# Sequence changes in a 70-residue minibinder against a phage terminase small subunit

Target, phage terminase small subunit from Enterobacteriaceae: MMVTPAKRWQREQQALRKLREGKQMSGTAQDRRAAEFDLELDRRSLSEAGESHALRAEIKRDKLLPKWLPQVRRYLDAGEVYPYPPLVWCAIWLFDVGDFDAGIDYALKAIEQQQPMPENFASSMGAFVADTVREWAEGEYAAGRSVEPYFSRVFQLVTESWRLHEEITAKYYKLAAQLALRGEDGLQAKPTAFSNLDQLERAQELLQKASSTSKKAGVGTLLDKVTARIRALSRE

Binder, starting design: MDLDGAAGDEARYLLAIIRRYLRDLRDRARDNGDDFDDAFRRALRIYFEAFREFYGDVDEDEFFRYFRDR

Modelled complex:
């Protein structure tokens, strides 16, 4: 059956209007696959834009997130749950561009809906968020800067709500202990530099949790030194 | 598959999305003074591979001709 040029143009305009209006795709498998394809073209075009992380981050921030976030919000507002890759990718992209507040918010929505991670991702969304925020927090810790409010928010999720691999969880306890052992300048210091028993005991508790959570936590020496400092202060 | 005679709504939606991307590419090339023909060919290669994965095999020459002939 031949389709006239006018009918072909009309059908193309209808498809584009559905996408531009931001209406939730209907429940049909075809409409859902069309949104998935639109997203895939964006992802492939992003890969071809260049090898610079900064250039790709700029495209995500200035083009992709403004395009997709309104559609994701409409999907969430409509209330029907189905596999919706734009939700997952927007969450990932928000972290890539440094918007951790929105990134955590959308990631939590994706987790609540049990959205699948992209093909070839080895980790769950929770593991991705945990690793991303920990790596950022380690950088801020090394520079003596604050890790809040993101570290505490994700720490609570990792230790109280999520069921992540023990090595991930142990790394959160370890970093929390290190953060508890910062000097007045926000910089790292040896346990012997501290004289506040409450501070040292909190760090000791966190290091003990890291060790009991994973043998690979790598906290044995630090735990021994904190313990020794506590004992020394207790004899004073 | 005959893209001009395609009856499936899915194929039409996918092709319409590709046409919008090509239109945006042309507008950017014009605004920037870039060589549209080279950018067009590169972009069509990307879109062809995506279309093939999502919808199914299609003759590459037919796919390129479909968008070039408009």
């Amino acid at each position: 059956m031949m389709v006239t040029p006018a009918k072909r143009w009309q059908r193309e305009q209808q498809a584009l209007r559905k996408l531009r209006e931001g209406k939730q795709m209907s429940g049909t498998a075809q409409d859902r696959r069309a949104a998935e394809f639109d997203l895939e073209l964006d992802r492939r075009s992003l890969s071809e834009a260049g090898e610079s992380h900064a250039l790709r981050a700029e495209i995500k921030r200035d083009k992709l997130l403004p395009k997709w976030l309104p559609q994701v919000r409409r999907y969430l507002d409509a209330g029907e749950v189905y596999p919706y890759p734009p939700l997952v990718w927007c969450a990932i992209w928000l972290f890539d561009v440094g918007d951790f507040d929105a990134g955590i918010d959308y990631a939590l929505k994706a987790i609540e809906q049990q959205q699948p991670m992209p093909e070839n991702f080895a980790s769950s969304m929770g593991a991705f968020v945990a690793d991303t925020v920990r790596e950022w927090a380690e950088g801020e810790y090394a520079a003596g800067r604050s890790v809040e409010p993101y570290f505490s928010r994700v720490f609570q999720l990792v230790t109280e709500s999520w069921r992540l691999h023990e090595e991930i969880t142990a790394k959160y306890y370890k970093l929390a202990a290190q953060l508890a052992l910062r000097g007045e300048d926000g910089l790292q210091a040896k346990p012997t530099a501290f004289s506040n028993l409450d501070q040292l005991e909190r760090a000791q508790e966190l290091l003990q949790k890291a060790s009991s959570t994973s043998k690979k936590a790598g906290v044995g020496t630090l735990l021994d030194k904190v313990t020794a400092r506590i004992r020394a202060l207790s004899r004073e | 598959m005959d893209l001009d005679g395609a009856a499936g709504d899915e194929a039409r939606y996918l092709l319409a999305i590709i046409r919008r991307y090509l239109r945006d590419l042309r507008d950017r090339a014009r605004d920037n003074g870039d060589d549209f023909d080279d950018a067009f060919r590169r972009a069509l290669r990307i879109y062809f591979e995506a279309f093939r994965e999502f919808y199914g095999d299609v003759d590459e020459d037919e796919f390129f001709r479909y968008f070039r002939d408009r």

Every structure and every verdict on binding below was computed; none was measured in an experiment.

## 1. E10->R

The first mutant replaced E10, in helix 1 of the binder, with arginine. In the starting design, which served as the first working design, E10 formed a salt bridge with target R33. It seems that E10->R, when placed in the working design, is strongly unfavorable to predicted binding, and E10 was kept. The model gave no reliable placement for the mutant, so its contacts cannot be read. The likely reason is charge: arginine would set a positive group near the positive R33 where a negative one had been.

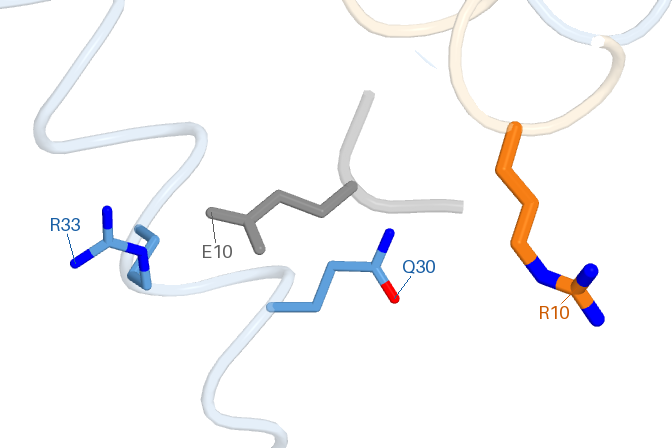
Close-up of E10->R laid onto the earlier design's pose, with the old side chain in gray, the new one in orange and target residues Q30 and R33 in blue. Only one of the repeated predictions is pictured each time, with dashes for its possible hydrogen bonds; the discussion ignores those that don't recur across predictions.

## 2. F54->A

F54 lies in helix 2 of the binder. Its ring packed against target E36, F37 and E40, and its backbone hydrogen-bonded to target R33. The change cut the side chain back to a single methyl group. The F54->A mutant was a drop: it was predicted to bind the target worse, and F54 stayed. A54 still met F37 but lost E36, E40 and the backbone bond to R33. Binder F51 also lost its packing on F37, while binder R19 gained packing on target E12. The loss of a large aromatic surface probably accounts for the result.

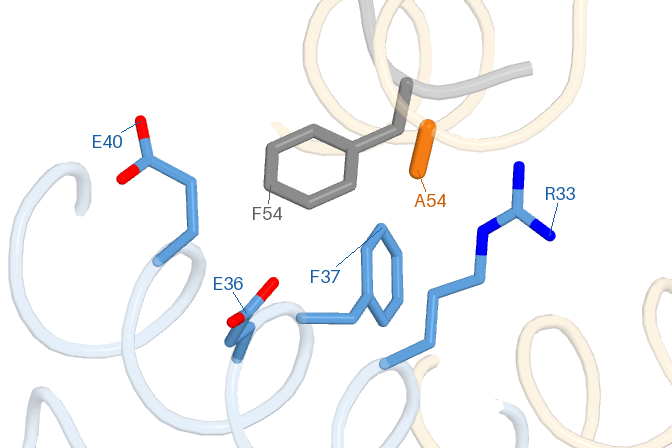
Close-up of F54->A with target residues R33, E36, F37 and E40.

## 3. A50->L

A50, also in helix 2, was a small residue resting against target R44. The change to leucine added a branched, greasy side chain. The annotation for A50->L reads: probably a much worse binder, by prediction. The working design was left as it was. No trustworthy pose came out for this mutant, so the contacts cannot say what failed. Leucine's size or shape may not have suited the space beside the target here, but that is only an inference.

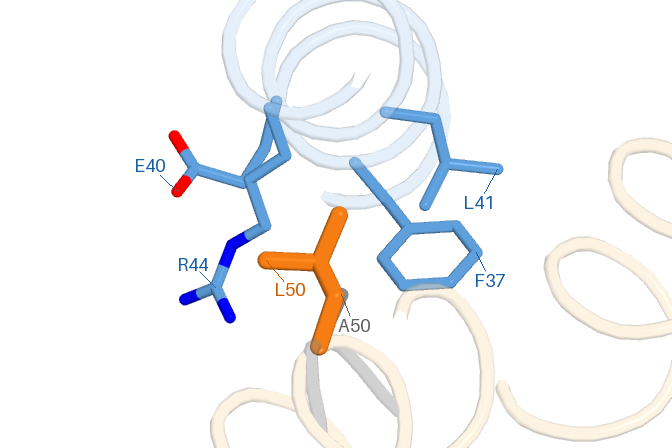
Close-up of A50->L laid onto the earlier design's pose, with target residues F37, E40, L41 and R44.

## 4. L14->F

L14, in helix 1, packed on target F37. The change put an aromatic ring in place of the leucine. It seems that L14->F, when placed in the working design, is favorable to predicted binding, and the mutant became the new working design. F14 kept its contact with F37 and added one with target R33, although binder F51 no longer packed on F37. A likely reason is that the larger, flat phenylalanine offers more surface to both target residues.

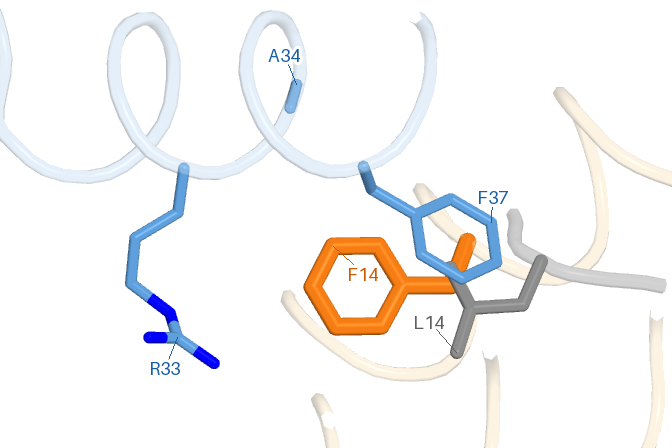
Close-up of L14->F with target residues R33, A34 and F37.

## 5. A50->V

Position 50 was changed again, this time in a design that carried F14. A50 still touched only target R44, and valine took its place. The A50->V mutant was a keeper: it was predicted to bind the target better, and V50 was carried forward. V50 packed on target F37, E40 and L41 as well as R44. Binder F51 regained its packing on F37, while binder Y13 lost its packing on target Q30. Valine, larger than alanine but smaller than leucine, probably filled space that alanine had left open.

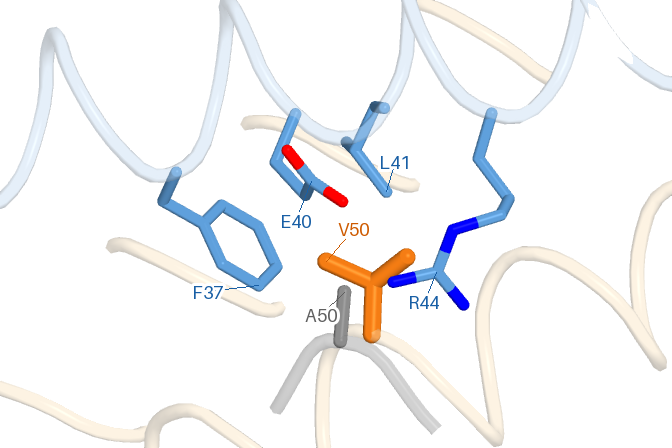
Close-up of A50->V with target residues F37, E40, L41 and R44.

## 6. R20->Y

R20, in helix 1, formed a salt bridge with target D38 while sitting close to target K67, which has the same charge. The change swapped the arginine for an uncharged aromatic. The annotation for R20->Y reads: probably a much worse binder, by prediction. R20 was retained. The whole pose shifted, and Y20 packed on target L16 instead. Binder D24 gained a salt bridge with target K63, but binder D4 lost its contacts with target V3 and R11, and binder D9 lost its salt bridge with target K18. Tyrosine cannot replace arginine's charge pairing with D38, which probably contributed.

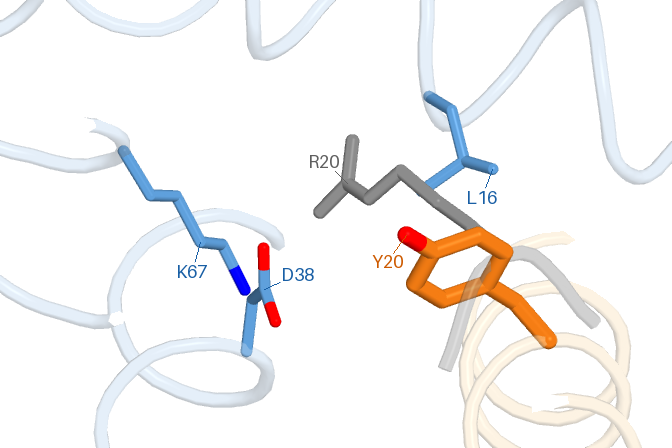
Close-up of R20->Y with target residues L16, D38 and K67.

## 7. F40->K

F40, in helix 2, had no steady contact with the target. The change replaced its aromatic ring with a long, positively charged side chain. It seems that F40->K, when placed in the working design, is inconsequential for predicted binding, and F40 was kept. K40 made no steady target contact either. Some contacts elsewhere disappeared: binder D4 with target V3, D9 with K18, and A16 with E12. Why those losses left the prediction level is not clear from the contacts, but a residue away from the target would be expected to matter little directly.

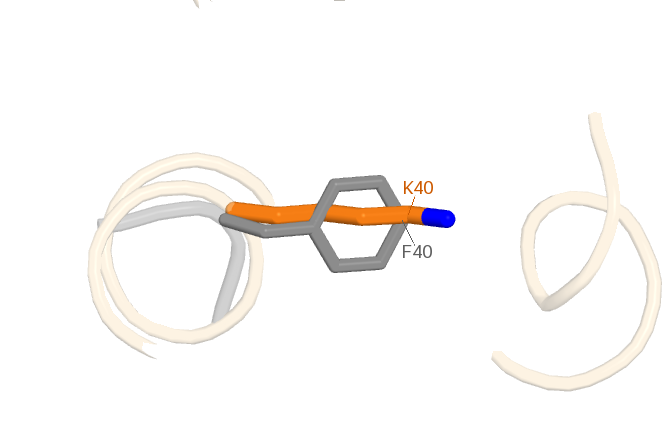
Close-up of F40->K with the old binder laid onto the new pose; no target residue is close enough to be drawn.

## 8. Y13->F

Y13, in helix 1, packed on target A15, L19 and A34, and its side chain hydrogen-bonded to the backbone of target Q30. The change removed only the hydroxyl group. The Y13->F mutant was a drop, predicted to bind the target worse, and Y13 stayed. F13 packed on target L16, L19 and A34, without the bond to Q30. Binder D4 also lost its contacts with target V3, R8 and R11. Phenylalanine has no hydroxyl with which to make the Q30 bond, a probable part of the cost.

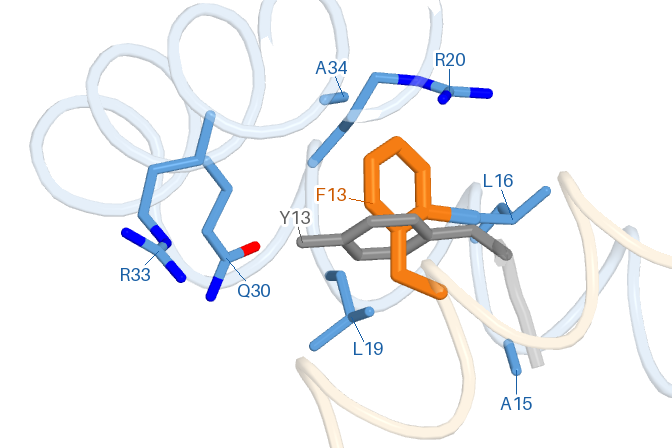
Close-up of Y13->F with target residues A15, L16, L19, R20, Q30, R33 and A34.

## 9. I46->L

I46, near the start of helix 2, packed on target R44 and E48. Leucine, its isomer, replaced it. The annotation for I46->L reads: probably a neutral change, by prediction. The working design did not move on. L46 packed on the same two target residues. Elsewhere, binder Y13 gained packing on target Q30, and binder Y21 lost its packing on target D38. The two side chains are equal in size and similarly greasy, which probably explains the small effect.

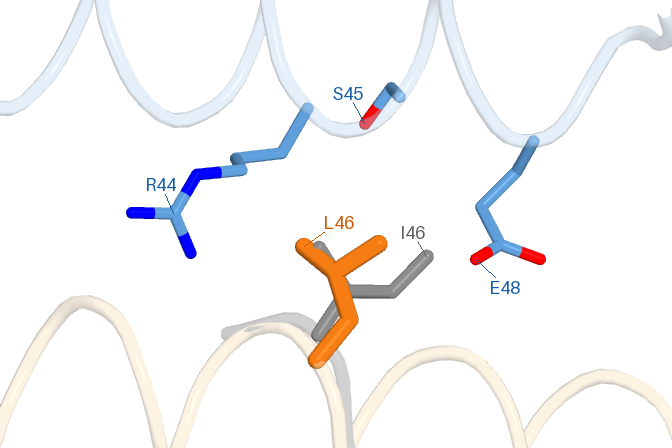
Close-up of I46->L with target residues R44, S45 and E48.

## 10. Y21->H

Y21, in helix 1, was richly connected. Its side chain hydrogen-bonded to target D38, D42 and K67 and to the backbone of D38, and it packed on D38, L41 and D42. The change put a smaller, nitrogen-bearing ring there. It seems that Y21->H, when placed in the working design, is favorable to predicted binding, and H21 was carried forward. H21 kept one hydrogen bond, to D38, and packed on L41 and D42. Binder Y13 gained packing on target Q30 and I17 on A34, while E10 kept its salt bridge with R33 but lost its packing there. The shorter list of contacts at position 21 does not explain the gain. Histidine can carry a positive charge, which would suit D38 and D42, but this remains a guess.

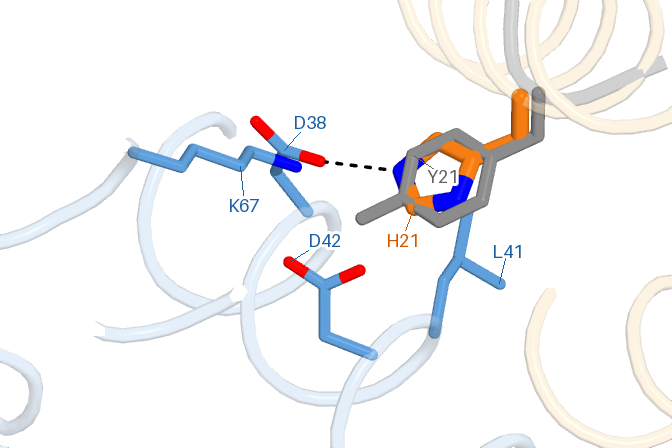
Close-up of Y21->H with target residues D38, L41, D42 and K67.

## 11. Y66->F

Y66, in helix 3, packed on target R8 and E12. Its side chain hydrogen-bonded to E12, and its backbone to R8. The change again removed a single hydroxyl. The Y66->F mutant was a drop, predicted to bind the target worse, so Y66 remained. F66 packed on E12 alone. Binder D4 lost its contacts with target V3 and R11, D9 lost its salt bridge with K18, and R20 came close to the like-charged K67. Losing the hydroxyl that could bond with E12 is the simplest likely reason.

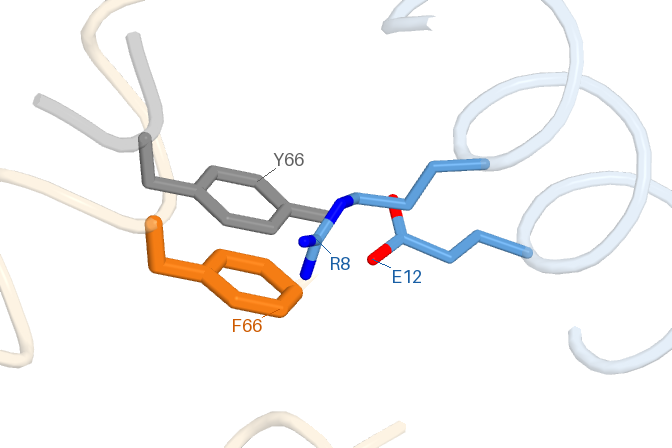
Close-up of Y66->F with target residues R8 and E12.

## 12. R28->Q

R28, toward the end of helix 1, sat close to target K63, positive beside positive. Glutamine removed the charge but stayed polar. The annotation for R28->Q reads: probably a neutral change, by prediction. R28 was kept. Q28 had only slight contact with K63, and binder R20 moved close to target K67, another pairing of like charges. The relief of one repulsion may have been too small to register, or offset by the other.

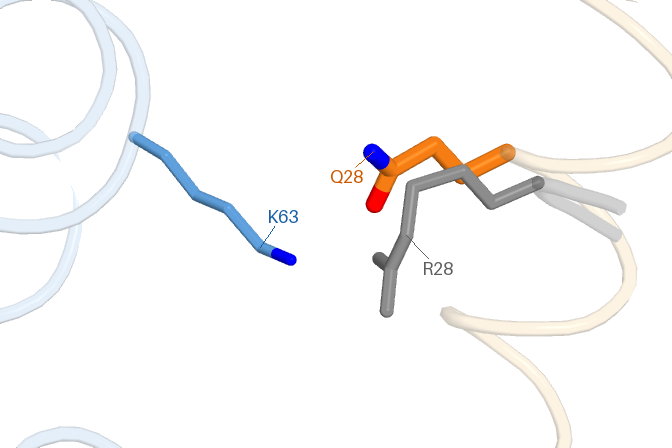
Close-up of R28->Q with target residue K63.

## 13. N32->R

N32, at the far end of helix 1, had no steady contact with the target. The change introduced a long, positive side chain. It seems that N32->R, when placed in the working design, is inconsequential for predicted binding, and N32 was retained. R32 found no steady target contact either, and binder R28 was no longer close to target K63. The position probably lies too far from the target for the added charge to count.

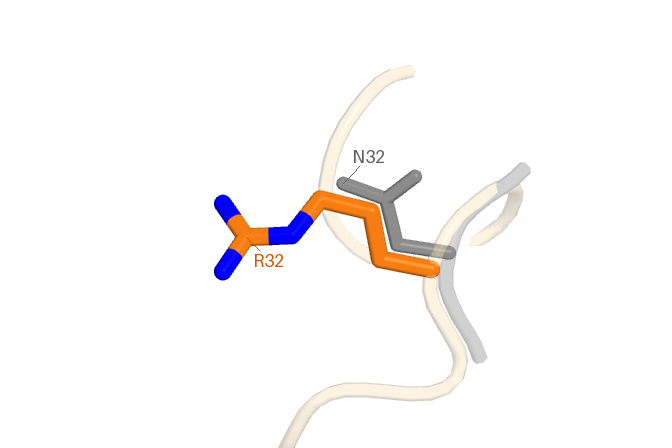
Close-up of N32->R; no target residue is close enough to be drawn.

## 14. F54->G

Position 54 was changed once more, now beside F14, H21 and V50. F54 still packed on target E36, F37 and E40 and made its backbone hydrogen bond to R33. Glycine removed the side chain entirely. The F54->G mutant was a clear drop, predicted to bind the target far worse, and F54 stayed. G54 had no steady target contact. Binder D4 lost its backbone bond to target R11, and Y66 its packing on E12; binder I17 gained packing on L19, and R20 neared K67. As with alanine, the missing aromatic surface is the probable cause.

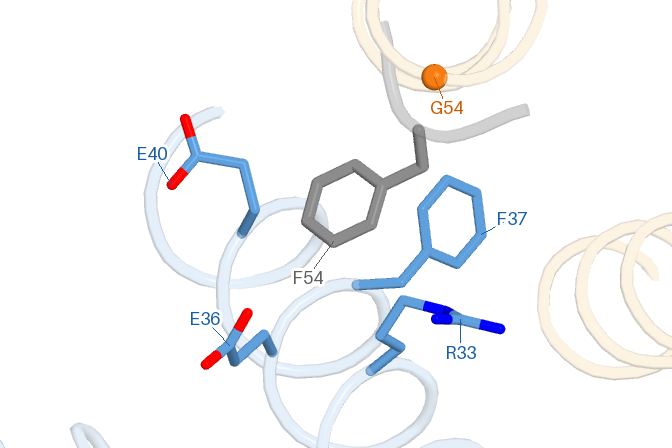
Close-up of F54->G with target residues R33, E36, F37 and E40.

## 15. F51->Y

F51, in helix 2, packed on target F37. The change added a hydroxyl to its ring. The annotation for F51->Y reads: probably a worse binder, by prediction. F51 was kept. Y51 still packed on F37, and the only other shift was binder R20 moving close to target K67. The contacts do not settle the matter; the added polar group may sit poorly in greasy surroundings.

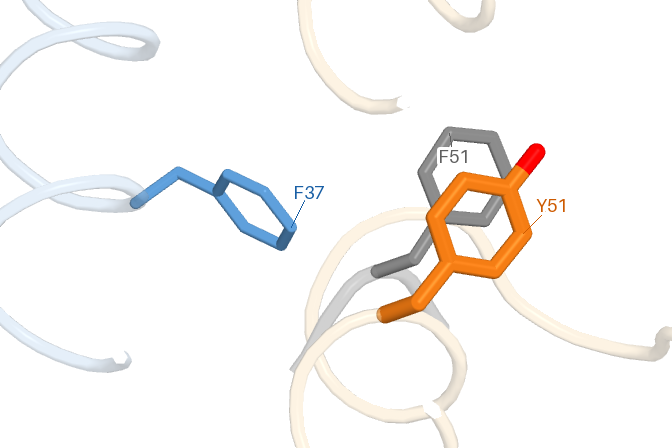
Close-up of F51->Y with target residue F37.

## 16. E49->Y

E49, in helix 2, made only marginal contact with target R44. The change replaced a negative side chain with a bulky aromatic one. It seems that E49->Y, when placed in the working design, is strongly unfavorable to predicted binding, and E49 was kept. The pose shifted. Y49 packed on target F37, F14 gained packing on Q30, and binder R42 formed a salt bridge with D38 and a hydrogen bond to its backbone. Against these gains, binder D4 lost its contacts with target V3, R8 and R11. The bulk of tyrosine probably forced the binder to resettle less favorably.

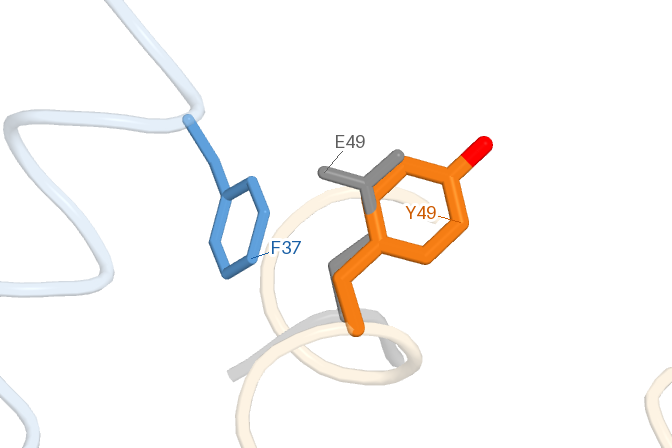
Close-up of E49->Y with the old binder laid onto the new pose and target residue F37.

## Final design

The best design overall was the Y21->H mutant, which carries F14, H21 and V50. It was predicted to bind far better than the starting design.

Binder, final design: MDLDGAAGDEARYFLAIIRRHLRDLRDRARDNGDDFDDAFRRALRIYFEVFREFYGDVDEDEFFRYFRDR

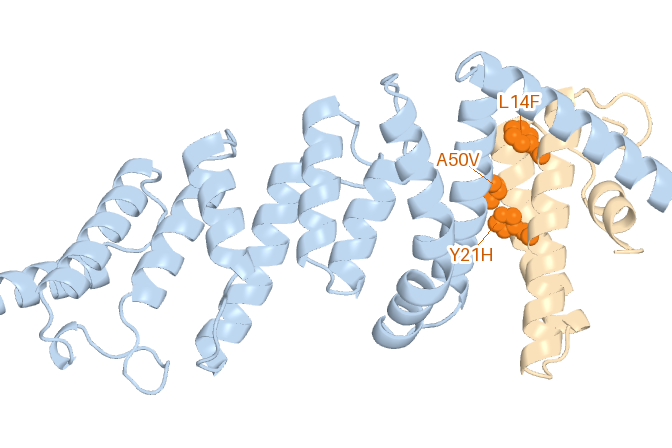
The whole final complex, with the target in pale blue, the binder in pale orange and the side chains that differ from the start as orange spheres.

## What this target wants from a binder

The predictions favor a greasy, largely aromatic patch around target F37. Phenylalanine at binder position 54 looks most firmly supported, since both alanine and glycine were predicted to be worse there. Phenylalanine was also favored over leucine at 14 and over tyrosine at 51. At 50, valine was favored over alanine; leucine fared badly, but only in the earlier design without F14.

Around this patch, charge should be matched. A negative residue at 10 suits target R33, and a positive one at 20 suits D38, though the R20 mutant also shifted the whole pose. The modelled salt bridges from binder D4 to R8, D9 to K18, R19 to E12 and E53 to R44 fit the same pattern, but none of these four was tested by a change.

Tyrosine is favored at 13 and 66, where losing the hydroxyl cost predicted binding. Histidine is favored at 21, for reasons the contacts leave open. Positions 28, 32, 40 and 46 tolerated the single change tried at each.

The predictions advise against a positive charge at 10, a stripped-down side chain at 54, and tyrosine at 49 or 51. Extra contacts alone are a poor guide: Y49 gained packing on F37 in a much worse prediction, while H21 made fewer contacts than Y21 in a better one.